Talking through a nanobody design run against an archaeal L7Ae-family protein

Let's begin with the surface that the binder covers. It is a mixed patch: a greasy hollow formed by helix and strand residues, a flexible start of the chain beside it, and acidic and basic side chains around the rim. The target is a Ribosomal L7Ae/L30e/S12e/Gadd45 family protein from a DPANN group archaeon, and the binder is a nanobody, a single antibody domain that grips mostly through three variable loops, CDR1, CDR2 and CDR3.

Target sequence: MIFADELKNLQRASKEQNIIIGSKYIKKSLLAKEIDSVFVSKNFYHQKTSLANLLISAGVKINATEMTNFELANHCRKTFPVSIVAVKSQKQ

Starting binder sequence: QVQLQESGGGLVQPGGSLRLSCAASGSSVRYNNVGWYRQAPGKQREPVAISYLGGRPKYAEPVKGRFTISRDNAQNKVYLQMNSLKPEDTAVYYCWLFDLLTFESSWGQGTQVTVSS

The predicted pose of the binder on its target:
């Protein structure tokens, strides 16, 4: 479980269509400096080395939710499993 | 393989202090997110304090101003200084490490904290 205000920020970003789902799209948006933070599900295993290094060097906050990918999907208003989701930054 | 070992729990009177310690092996405190969770009888495990890599620590509202998380990167340890303890703080406290390279959570076995007269 994560802090309630962190979860609320994810839910708000989802309602505003201000999220990015999927490691490919997150990596692309990270290189464009469009990422504020990411949220990962429990056992987010398949994409850990390359994306993790990029997120760390960019200083992106990584929220470990301890949720299943189905639980995380529910908070993103998605009907498919979500293992990683990013909140987009307001940079112009 | 990541292993976390908590210590420092015990029985303390209301208003007292305890310092919890967590020794990590198989992963680095310096380069990861670390924290403390707690679970009281009949309740779900909840976050107490999290130290994000490169960020400020975050605390649960009931413990703000009373609890302080810290790291000792050289000794690979995480601490929780618990001051002004209340009976409501009675729980099993778990050390947590989130490995930012593997994206895996690791948990300690827990240490009991009991705040009672």

Nobody has made or tested any of these binders; structures and binding effects alike are computed. Numbering simply runs along each chain.

In the starting model, the binder's CDR3 fills the hollow: Phe103 packs on the target's Val40, Phe44 and Ala52, Phe98 on Val40 and Ala64, and Leu100 on Ile56 and Ile62. CDR2 covers the target's Phe3, Asp5, Glu6 and Lys61. Framework residues Tyr37 and Pro47 hold the target's first residues, and CDR1 contributes Asn33, whose side chain hydrogen-bonds to the backbone of the target's Ile62.

Each design below starts from the parent sequence, the best so far. A swap joins the parent only when I say so.

1. The first design carries p.Lys58Glu in CDR2. The binder's Lys58 packs on the target's Phe3 and Glu6 and forms a salt bridge with Asp5. Swapping in p.Lys58Glu is predicted to leave the nanobody about as good a binder of the target, so the parent stays. Glu58 still packs on Phe3 and sits near Glu6, a like charge, but it pairs with the target's Lys61. Probably one salt bridge makes up for the other.

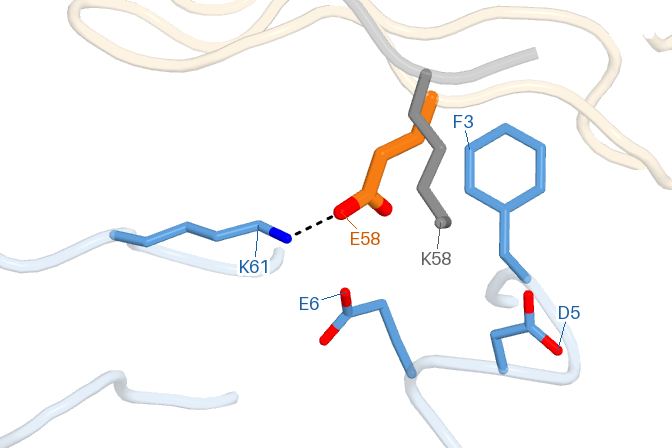
Close-up of p.Lys58Glu, old side chain gray, new one orange, with the target's Phe3, Asp5, Glu6 and Lys61 in blue. Only one of the repeated predictions is pictured each time, with dashes for its possible hydrogen bonds; the description keeps to bonds found in a majority of the models.

2. Next, p.Phe103Met in CDR3. The binder's Phe103 packs on the target's Val40, Phe44 and Ala52. Versus the parent sequence, p.Phe103Met is predicted to bind about equally well, and it is not carried forward. Met103 packs on Phe44, Ala52 and Ile62, while Asn33 loses its hydrogen bond to the backbone of Ile62. Methionine is also large and greasy, which likely suits the same hollow.

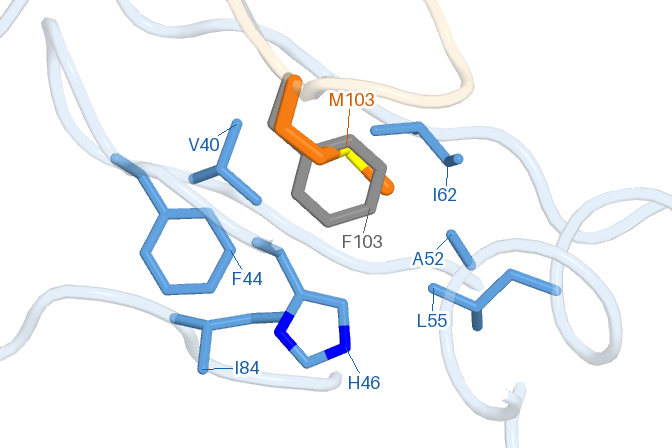
Close-up of p.Phe103Met, with the target's Val40, Phe44, His46, Ala52, Leu55, Ile62 and Ile84.

3. This design has p.Thr102Tyr, one step back along CDR3. The binder's Thr102 only grazes the target's Phe44 and Lys48. Introducing p.Thr102Tyr is expected to leave binding to the target roughly intact, and the parent is unchanged. Tyr102 makes similarly light contact with Phe44, Tyr45 and His46. The bigger ring finds no firm partner, which may be why little changes.

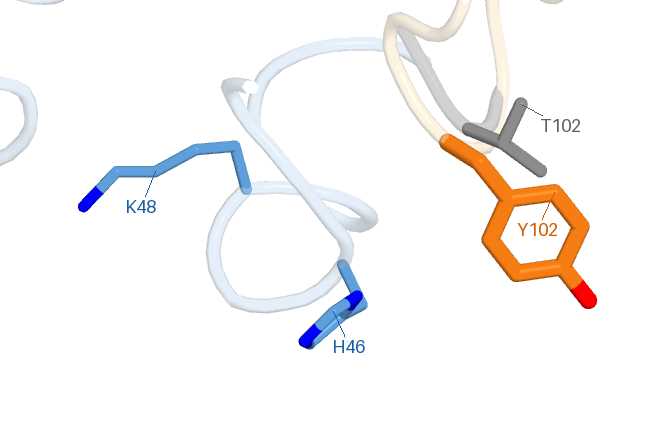
Close-up of p.Thr102Tyr, with the target's His46 and Lys48.

4. Now p.Leu101Ile, again in CDR3. The binder's Leu101 lightly touches the target's Lys48, Thr49, Ala52, Asn53 and Ile56. According to the structural model, p.Leu101Ile leaves predicted binding to the target about the same, and Leu101 stays. Ile101 brushes Thr49, Ala52 and Asn53. The two side chains are nearly equal in size and greasiness, so a small effect is unsurprising.

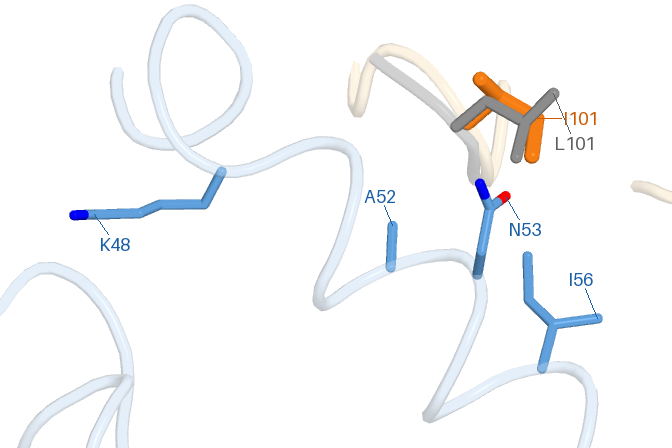
Close-up of p.Leu101Ile, with the target's Lys48, Ala52, Asn53 and Ile56.

5. Here two swaps come together: p.Ile50Val in CDR2 and p.Phe103Trp in CDR3. The binder's Ile50 packs on the target's Phe3, and Phe103 on Val40, Phe44 and Ala52. Swapping in p.Ile50Val and p.Phe103Trp is predicted to leave a weaker binder of the target, so neither is kept. The model offers no placement reliable enough to read contacts from. Tryptophan may be too bulky for the hollow, but the pair can't be separated.

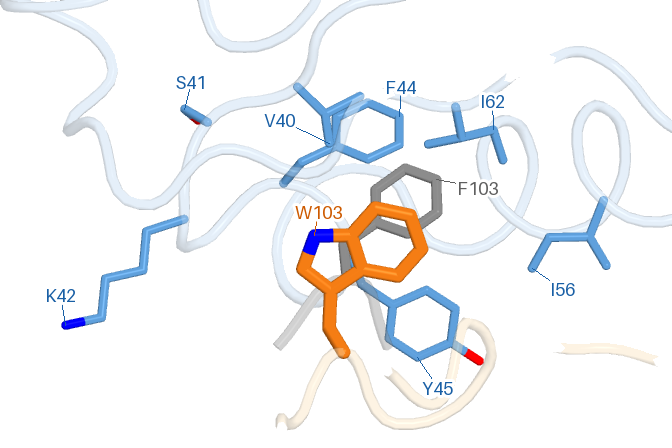
Close-up of p.Phe103Trp, with the target's Val40, Ser41, Lys42, Phe44, Tyr45, Ile56 and Ile62.

6. This one is p.Trp96Leu, at the start of CDR3. The binder's Trp96 packs on the target's Ala64 and hydrogen-bonds to Glu66. Versus the parent sequence, p.Trp96Leu is predicted to bind about equally well; the parent keeps Trp96. The whole pose shifts. Leu96, Ile50 and Phe98 now pack on the target's Met1, and Leu53 on Ile56, while Tyr37 loses its hydrogen bond to the backbone of Met1, Tyr52 loses its bond to Glu6, and Pro47 no longer packs on Ile2. New greasy contacts seem to offset lost polar ones.

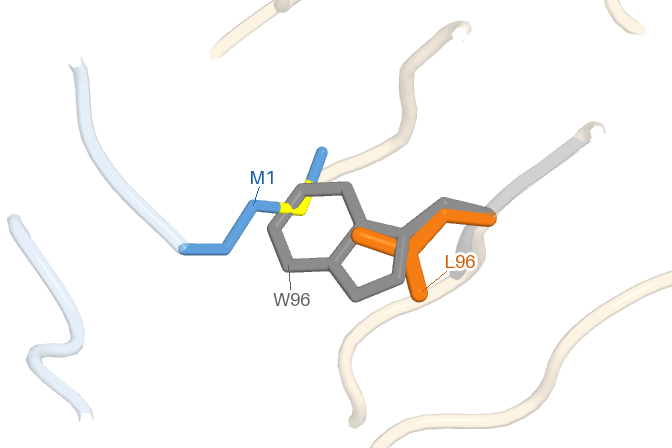
Close-up of p.Trp96Leu, the old binder laid onto the new pose, with the target's Met1.

7. Two CDR2 swaps follow, p.Tyr52Glu and p.Lys58Ile. The binder's Tyr52 hydrogen-bonds to the target's Glu6 and packs on Lys61; Lys58 packs on Phe3 and Glu6 and pairs with Asp5. Introducing p.Tyr52Glu and p.Lys58Ile is expected to lower binding to the target, and both are dropped. No dependable docked arrangement emerges. Together the swaps remove a positive charge and add a negative one beside an acidic patch, a plausible cause, though their shares are unknown.

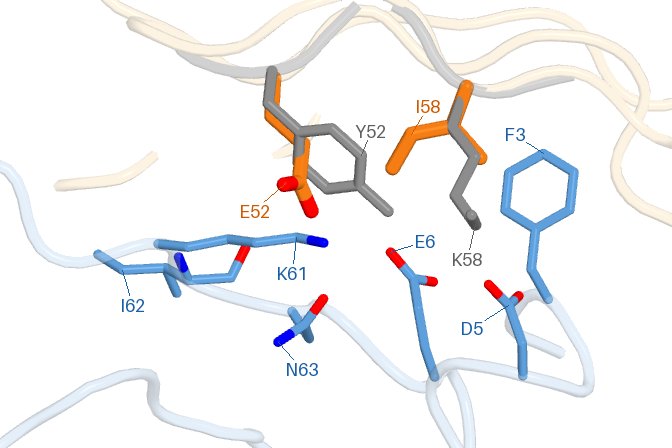
Close-up of p.Tyr52Glu and p.Lys58Ile, the variant laid onto the earlier design's pose, with the target's Phe3, Asp5, Glu6, Lys61, Ile62 and Asn63.

8. Back to CDR3, with p.Phe98Asp and p.Leu101Ile. The binder's Phe98 packs on the target's Val40 and Ala64, and Leu101 makes only light contacts. According to the structural model, p.Phe98Asp with p.Leu101Ile decreases predicted binding to the target, so the parent stands. The modelled interface is too uncertain to interpret. Since p.Leu101Ile alone changes little, suspicion falls on p.Phe98Asp, which puts a charge among greasy residues.

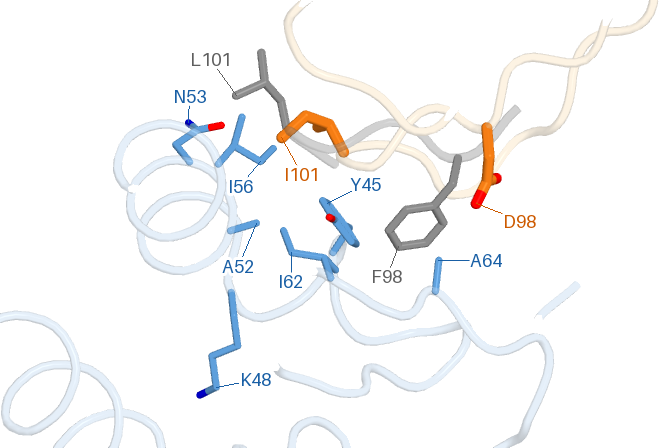
Close-up of p.Leu101Ile and p.Phe98Asp, with the target's Tyr45, Lys48, Ala52, Asn53, Ile56, Ile62 and Ala64.

9. Now p.Phe103Lys on its own. The binder's Phe103, remember, packs on the target's Val40, Phe44 and Ala52. Swapping in p.Phe103Lys is predicted to leave a weaker binder of the target, and Phe103 remains. The model can't place this variant with confidence. A charged side chain is probably a poor replacement in a greasy hollow that accepts methionine.

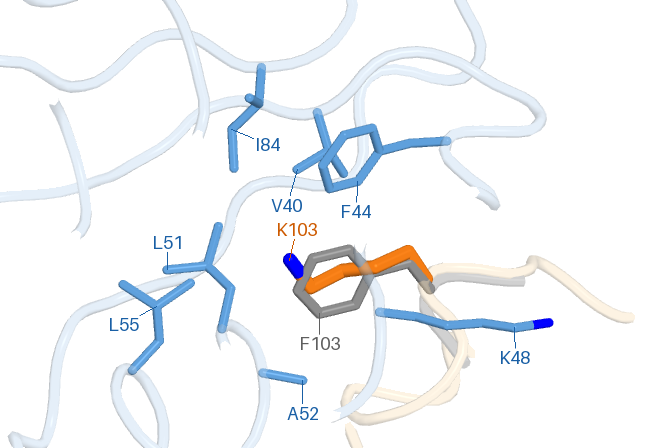
Close-up of p.Phe103Lys, the variant laid onto the earlier design's pose, with the target's Val40, Phe44, Lys48, Leu51, Ala52, Leu55 and Ile84.

10. This design pairs p.Phe98Ser with p.Leu100Val. The binder's Phe98 packs on the target's Val40 and Ala64, and Leu100 on Ile56 and Ile62. Versus the parent sequence, p.Phe98Ser plus p.Leu100Val is predicted to bind worse, and neither goes forward. Again there is no trustworthy pose. Both swaps shrink a greasy side chain, and serine is polar too, so lost packing is the likely cause; which swap matters more is open.

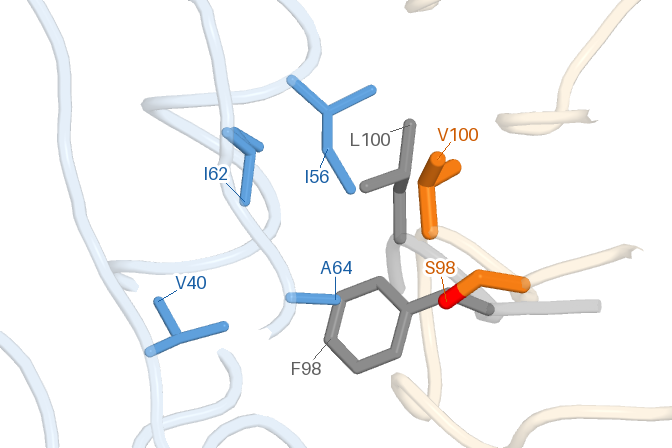
Close-up of p.Leu100Val and p.Phe98Ser, with the target's Val40, Ile56, Ile62 and Ala64.

11. Next, p.Tyr52Asp in CDR2 with p.Thr102Glu in CDR3. The binder's Tyr52 hydrogen-bonds to the target's Glu6 and packs on Lys61; Thr102 just skims Phe44 and Lys48. Introducing p.Tyr52Asp and p.Thr102Glu is expected to lower binding to the target, so the parent is untouched. The contacts can't be resolved. An acid at 52 would probably be unwelcome near Glu6, but p.Thr102Glu could share the blame.

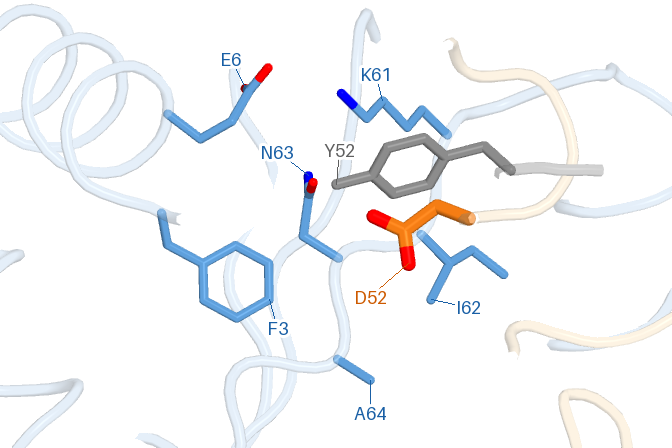
Close-up of p.Tyr52Asp, with the target's Phe3, Glu6, Lys61, Ile62, Asn63 and Ala64.

12. A single swap, p.Ser105Phe, near the end of CDR3. The binder's Ser105 hydrogen-bonds to the target's Glu66. According to the structural model, p.Ser105Phe decreases predicted binding to the target, and Ser105 stays. The variant yields no pose worth reading in detail. Phenylalanine is much larger and can't replace a side-chain hydrogen bond to an acid, which may be the problem.

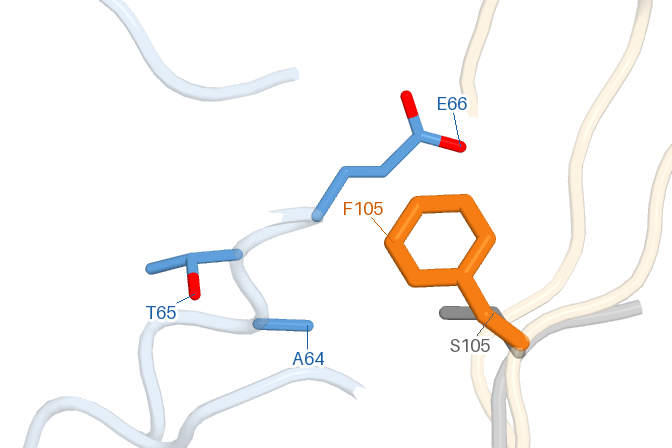
Close-up of p.Ser105Phe, with the target's Ala64, Thr65 and Glu66.

13. We return to position 101 with p.Leu101Arg. The binder's Leu101 has its light contacts with the target's Lys48, Thr49, Ala52, Asn53 and Ile56. Swapping in p.Leu101Arg is predicted to leave a stronger binder of the target, and Arg101 joins the parent sequence. Yet Arg101 merely brushes Thr49, Ala52 and Asn53, so the contacts don't explain the gain.

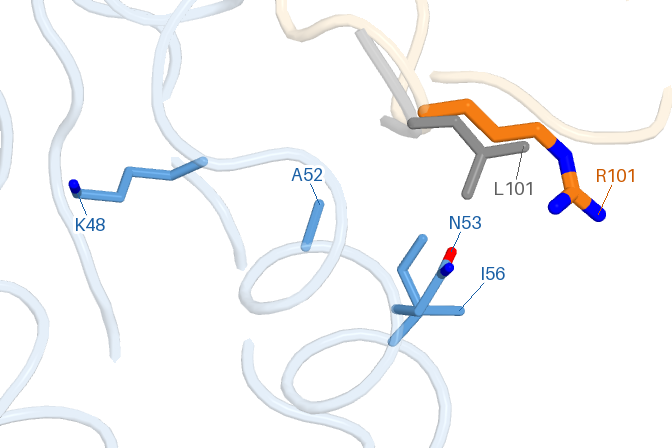
Close-up of p.Leu101Arg, with the target's Lys48, Ala52, Asn53 and Ile56.

14. On that new parent come p.Lys58His and p.Ser105Leu. The binder's Lys58 packs on the target's Phe3 and Glu6 and pairs with Asp5; Ser105 hydrogen-bonds to Glu66. Versus the parent sequence, p.Lys58His with p.Ser105Leu is predicted to bind far worse, and both are discarded. No convincing interface is modelled. Histidine carries less positive charge than lysine, and leucine can't hydrogen-bond through its side chain; either loss, or both, may contribute.

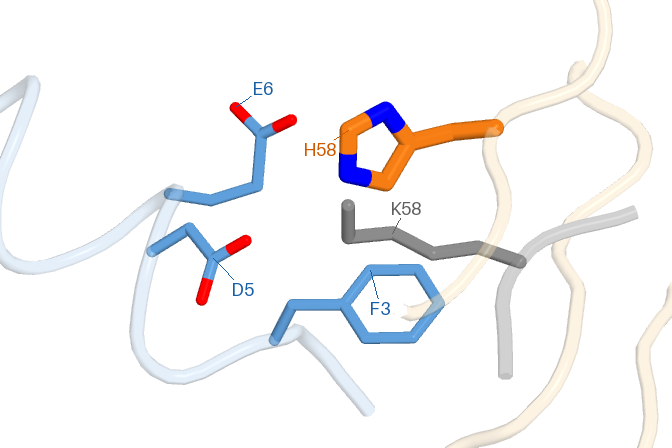
Close-up of p.Lys58His, with the target's Phe3, Asp5 and Glu6.

15. Position 58 again, now p.Lys58Pro alone. The binder's Lys58 has the same contacts with the target's Phe3, Asp5 and Glu6. Introducing p.Lys58Pro is expected to lower binding to the target by a large margin, and Lys58 stays. The model commits to no clear placement. Proline has no charge with which to form any salt bridge here, a likely part of the loss.

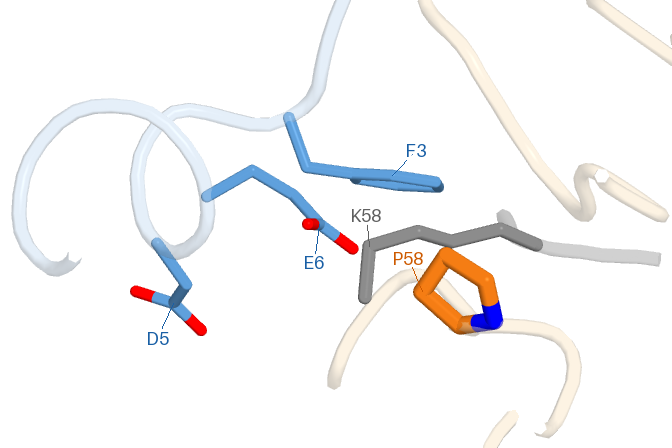
Close-up of p.Lys58Pro, with the target's Phe3, Asp5 and Glu6.

16. This pair is p.Gly54Arg in CDR2 and p.Leu100Gly in CDR3. The binder's Gly54 has no steady contact with the target, while Leu100 packs on Ile56 and Ile62. According to the structural model, p.Gly54Arg with p.Leu100Gly increases predicted binding to the target, and both join the parent. Arg54 only grazes Gly59, and Gly100 lightly touches Ala52, Ile56 and Ile62. Elsewhere, Lys58 gains a salt bridge with Glu6 but comes near the like-charged Lys61, Ala60 packs on Phe3, and Asn33 loses its hydrogen bond to Ile62's backbone. The added salt bridge may help, but neither swap can claim the credit alone.

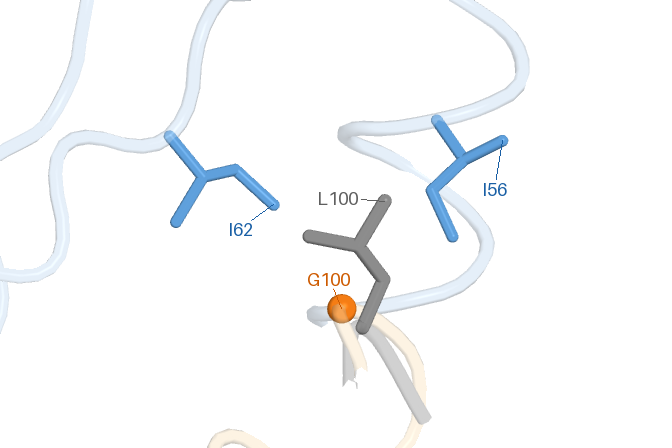
Close-up of p.Leu100Gly, with the target's Ile56 and Ile62.

17. Now CDR1, with p.Asn33Gln. In the current parent, the binder's Asn33 barely reaches the target's Ile62. Swapping in p.Asn33Gln is predicted to leave a far stronger binder of the target, and Gln33 joins the parent. Its side chain packs on Ile62 and hydrogen-bonds to that residue's backbone. Leu53 now packs on Ile56 and Arg54 on Gly59; Lys58 is no longer crowded by Lys61, though Ala60 loses Phe3 and Trp96 loses Ala64. Glutamine has the same amide group on a longer side chain, which probably helps it reach.

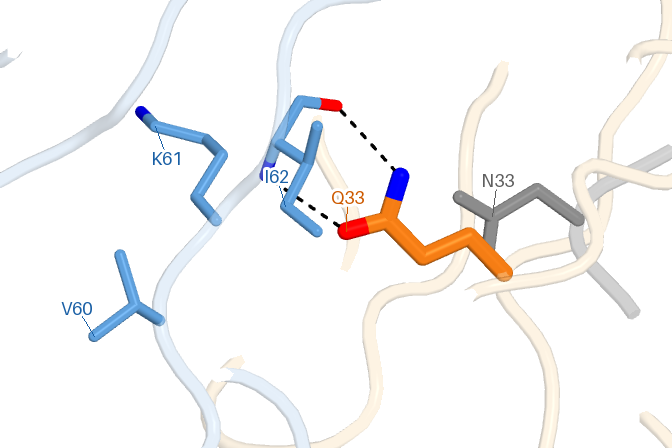
Close-up of p.Asn33Gln, with the target's Val60, Lys61 and Ile62.

18. Two neighbors in CDR2 change: p.Leu53Trp and p.Arg54His. The binder's Leu53 packs on the target's Ile56. Arg54 packs on Ala58 and Gly59, and its side chain hydrogen-bonds to the backbone of Ser57 and Ala58. Versus the parent sequence, p.Leu53Trp with p.Arg54His is predicted to bind far worse, so both are left out. Trp53 still packs on Ile56, but His54 only skims Ile56 and Gly59. Trp96 regains Ala64 and Glu66, and Trp107 packs on Glu66, while Tyr37 loses its bond to Met1's backbone. The shorter histidine's lost hydrogen bonds are a likely factor, though tryptophan's bulk may matter too.

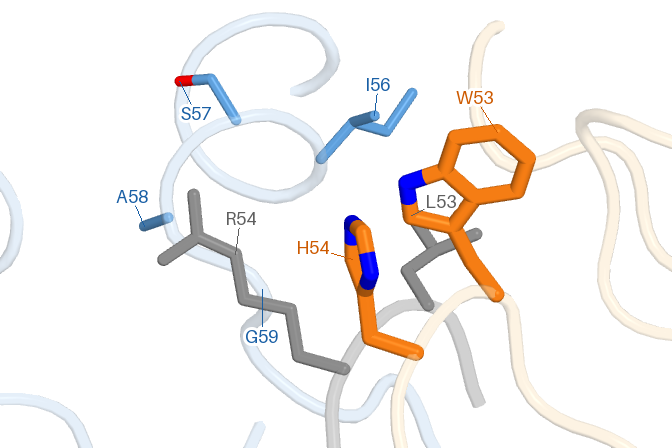
Close-up of p.Arg54His and p.Leu53Trp, with the target's Ile56, Ser57, Ala58 and Gly59.

19. This design combines p.Tyr31Thr in CDR1 with p.Pro57Thr in CDR2. Neither the binder's Tyr31 nor its Pro57 has a steady contact with the target. Introducing p.Tyr31Thr and p.Pro57Thr is expected to leave binding to the target about intact, and the parent keeps its residues. Both threonines also lack steady contacts. Arg56 gains a hydrogen bond to Gly59's backbone, while Phe98 loses Val40 and Ser105 loses Glu66. Swaps this far from the target plausibly matter little.

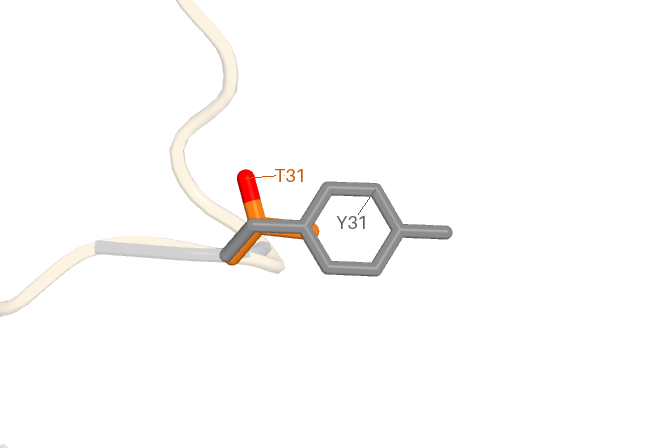
Close-up of p.Tyr31Thr, with no target residue close enough to be drawn.

The best design is therefore the parent as it stands after p.Asn33Gln. It carries p.Leu101Arg, p.Gly54Arg, p.Leu100Gly and p.Asn33Gln, and is predicted to bind far better than the starting nanobody.

Best binder sequence: QVQLQESGGGLVQPGGSLRLSCAASGSSVRYNQVGWYRQAPGKQREPVAISYLRGRPKYAEPVKGRFTISRDNAQNKVYLQMNSLKPEDTAVYYCWLFDGRTFESSWGQGTQVTVSS

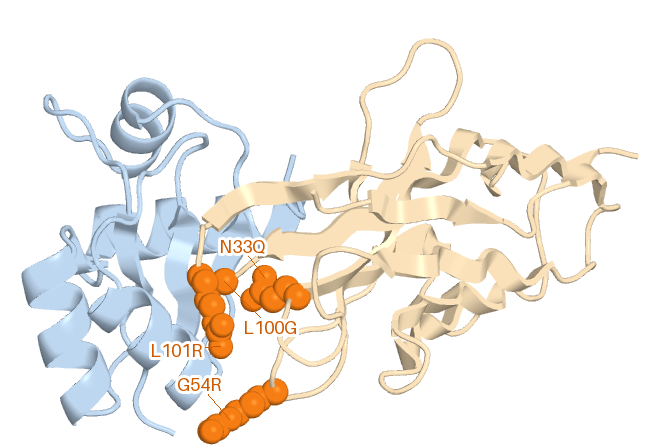
The whole final complex, target pale blue and binder pale orange, with the side chains that differ from the start as orange spheres.

So what does this target want from a binder? For the hollow around the target's Val40, Phe44 and Ala52, the predictions favor a large greasy side chain at binder position 103: phenylalanine or methionine serves, lysine does not, and tryptophan is doubtful. Position 98 also appears to need its aromatic ring, since designs with aspartate or serine there fare worse, though each had a companion swap. Position 100 can be as small as glycine, at least alongside Arg54.

Facing the target's Asp5 and Glu6, position 58 is best kept as lysine. Glutamate is tolerated, probably through Lys61, but proline is heavily penalized, and isoleucine and histidine appear only in failing pairs. Acids at position 52 look risky, on similarly shared evidence.

At position 33, the predictions favor a glutamine that reaches the target's Ile62. Arginine is favored at 101, for reasons the contacts leave unclear, and Arg54 looks worth keeping for its bonds to the backbone of Ser57 and Ala58. Near Glu66, a small polar serine at 105 is safer than a bulky greasy residue. In short, the predictions favor filling the hollow with grease, meeting the acidic patch with positive charge, and using side chains long enough to reach the target's backbone.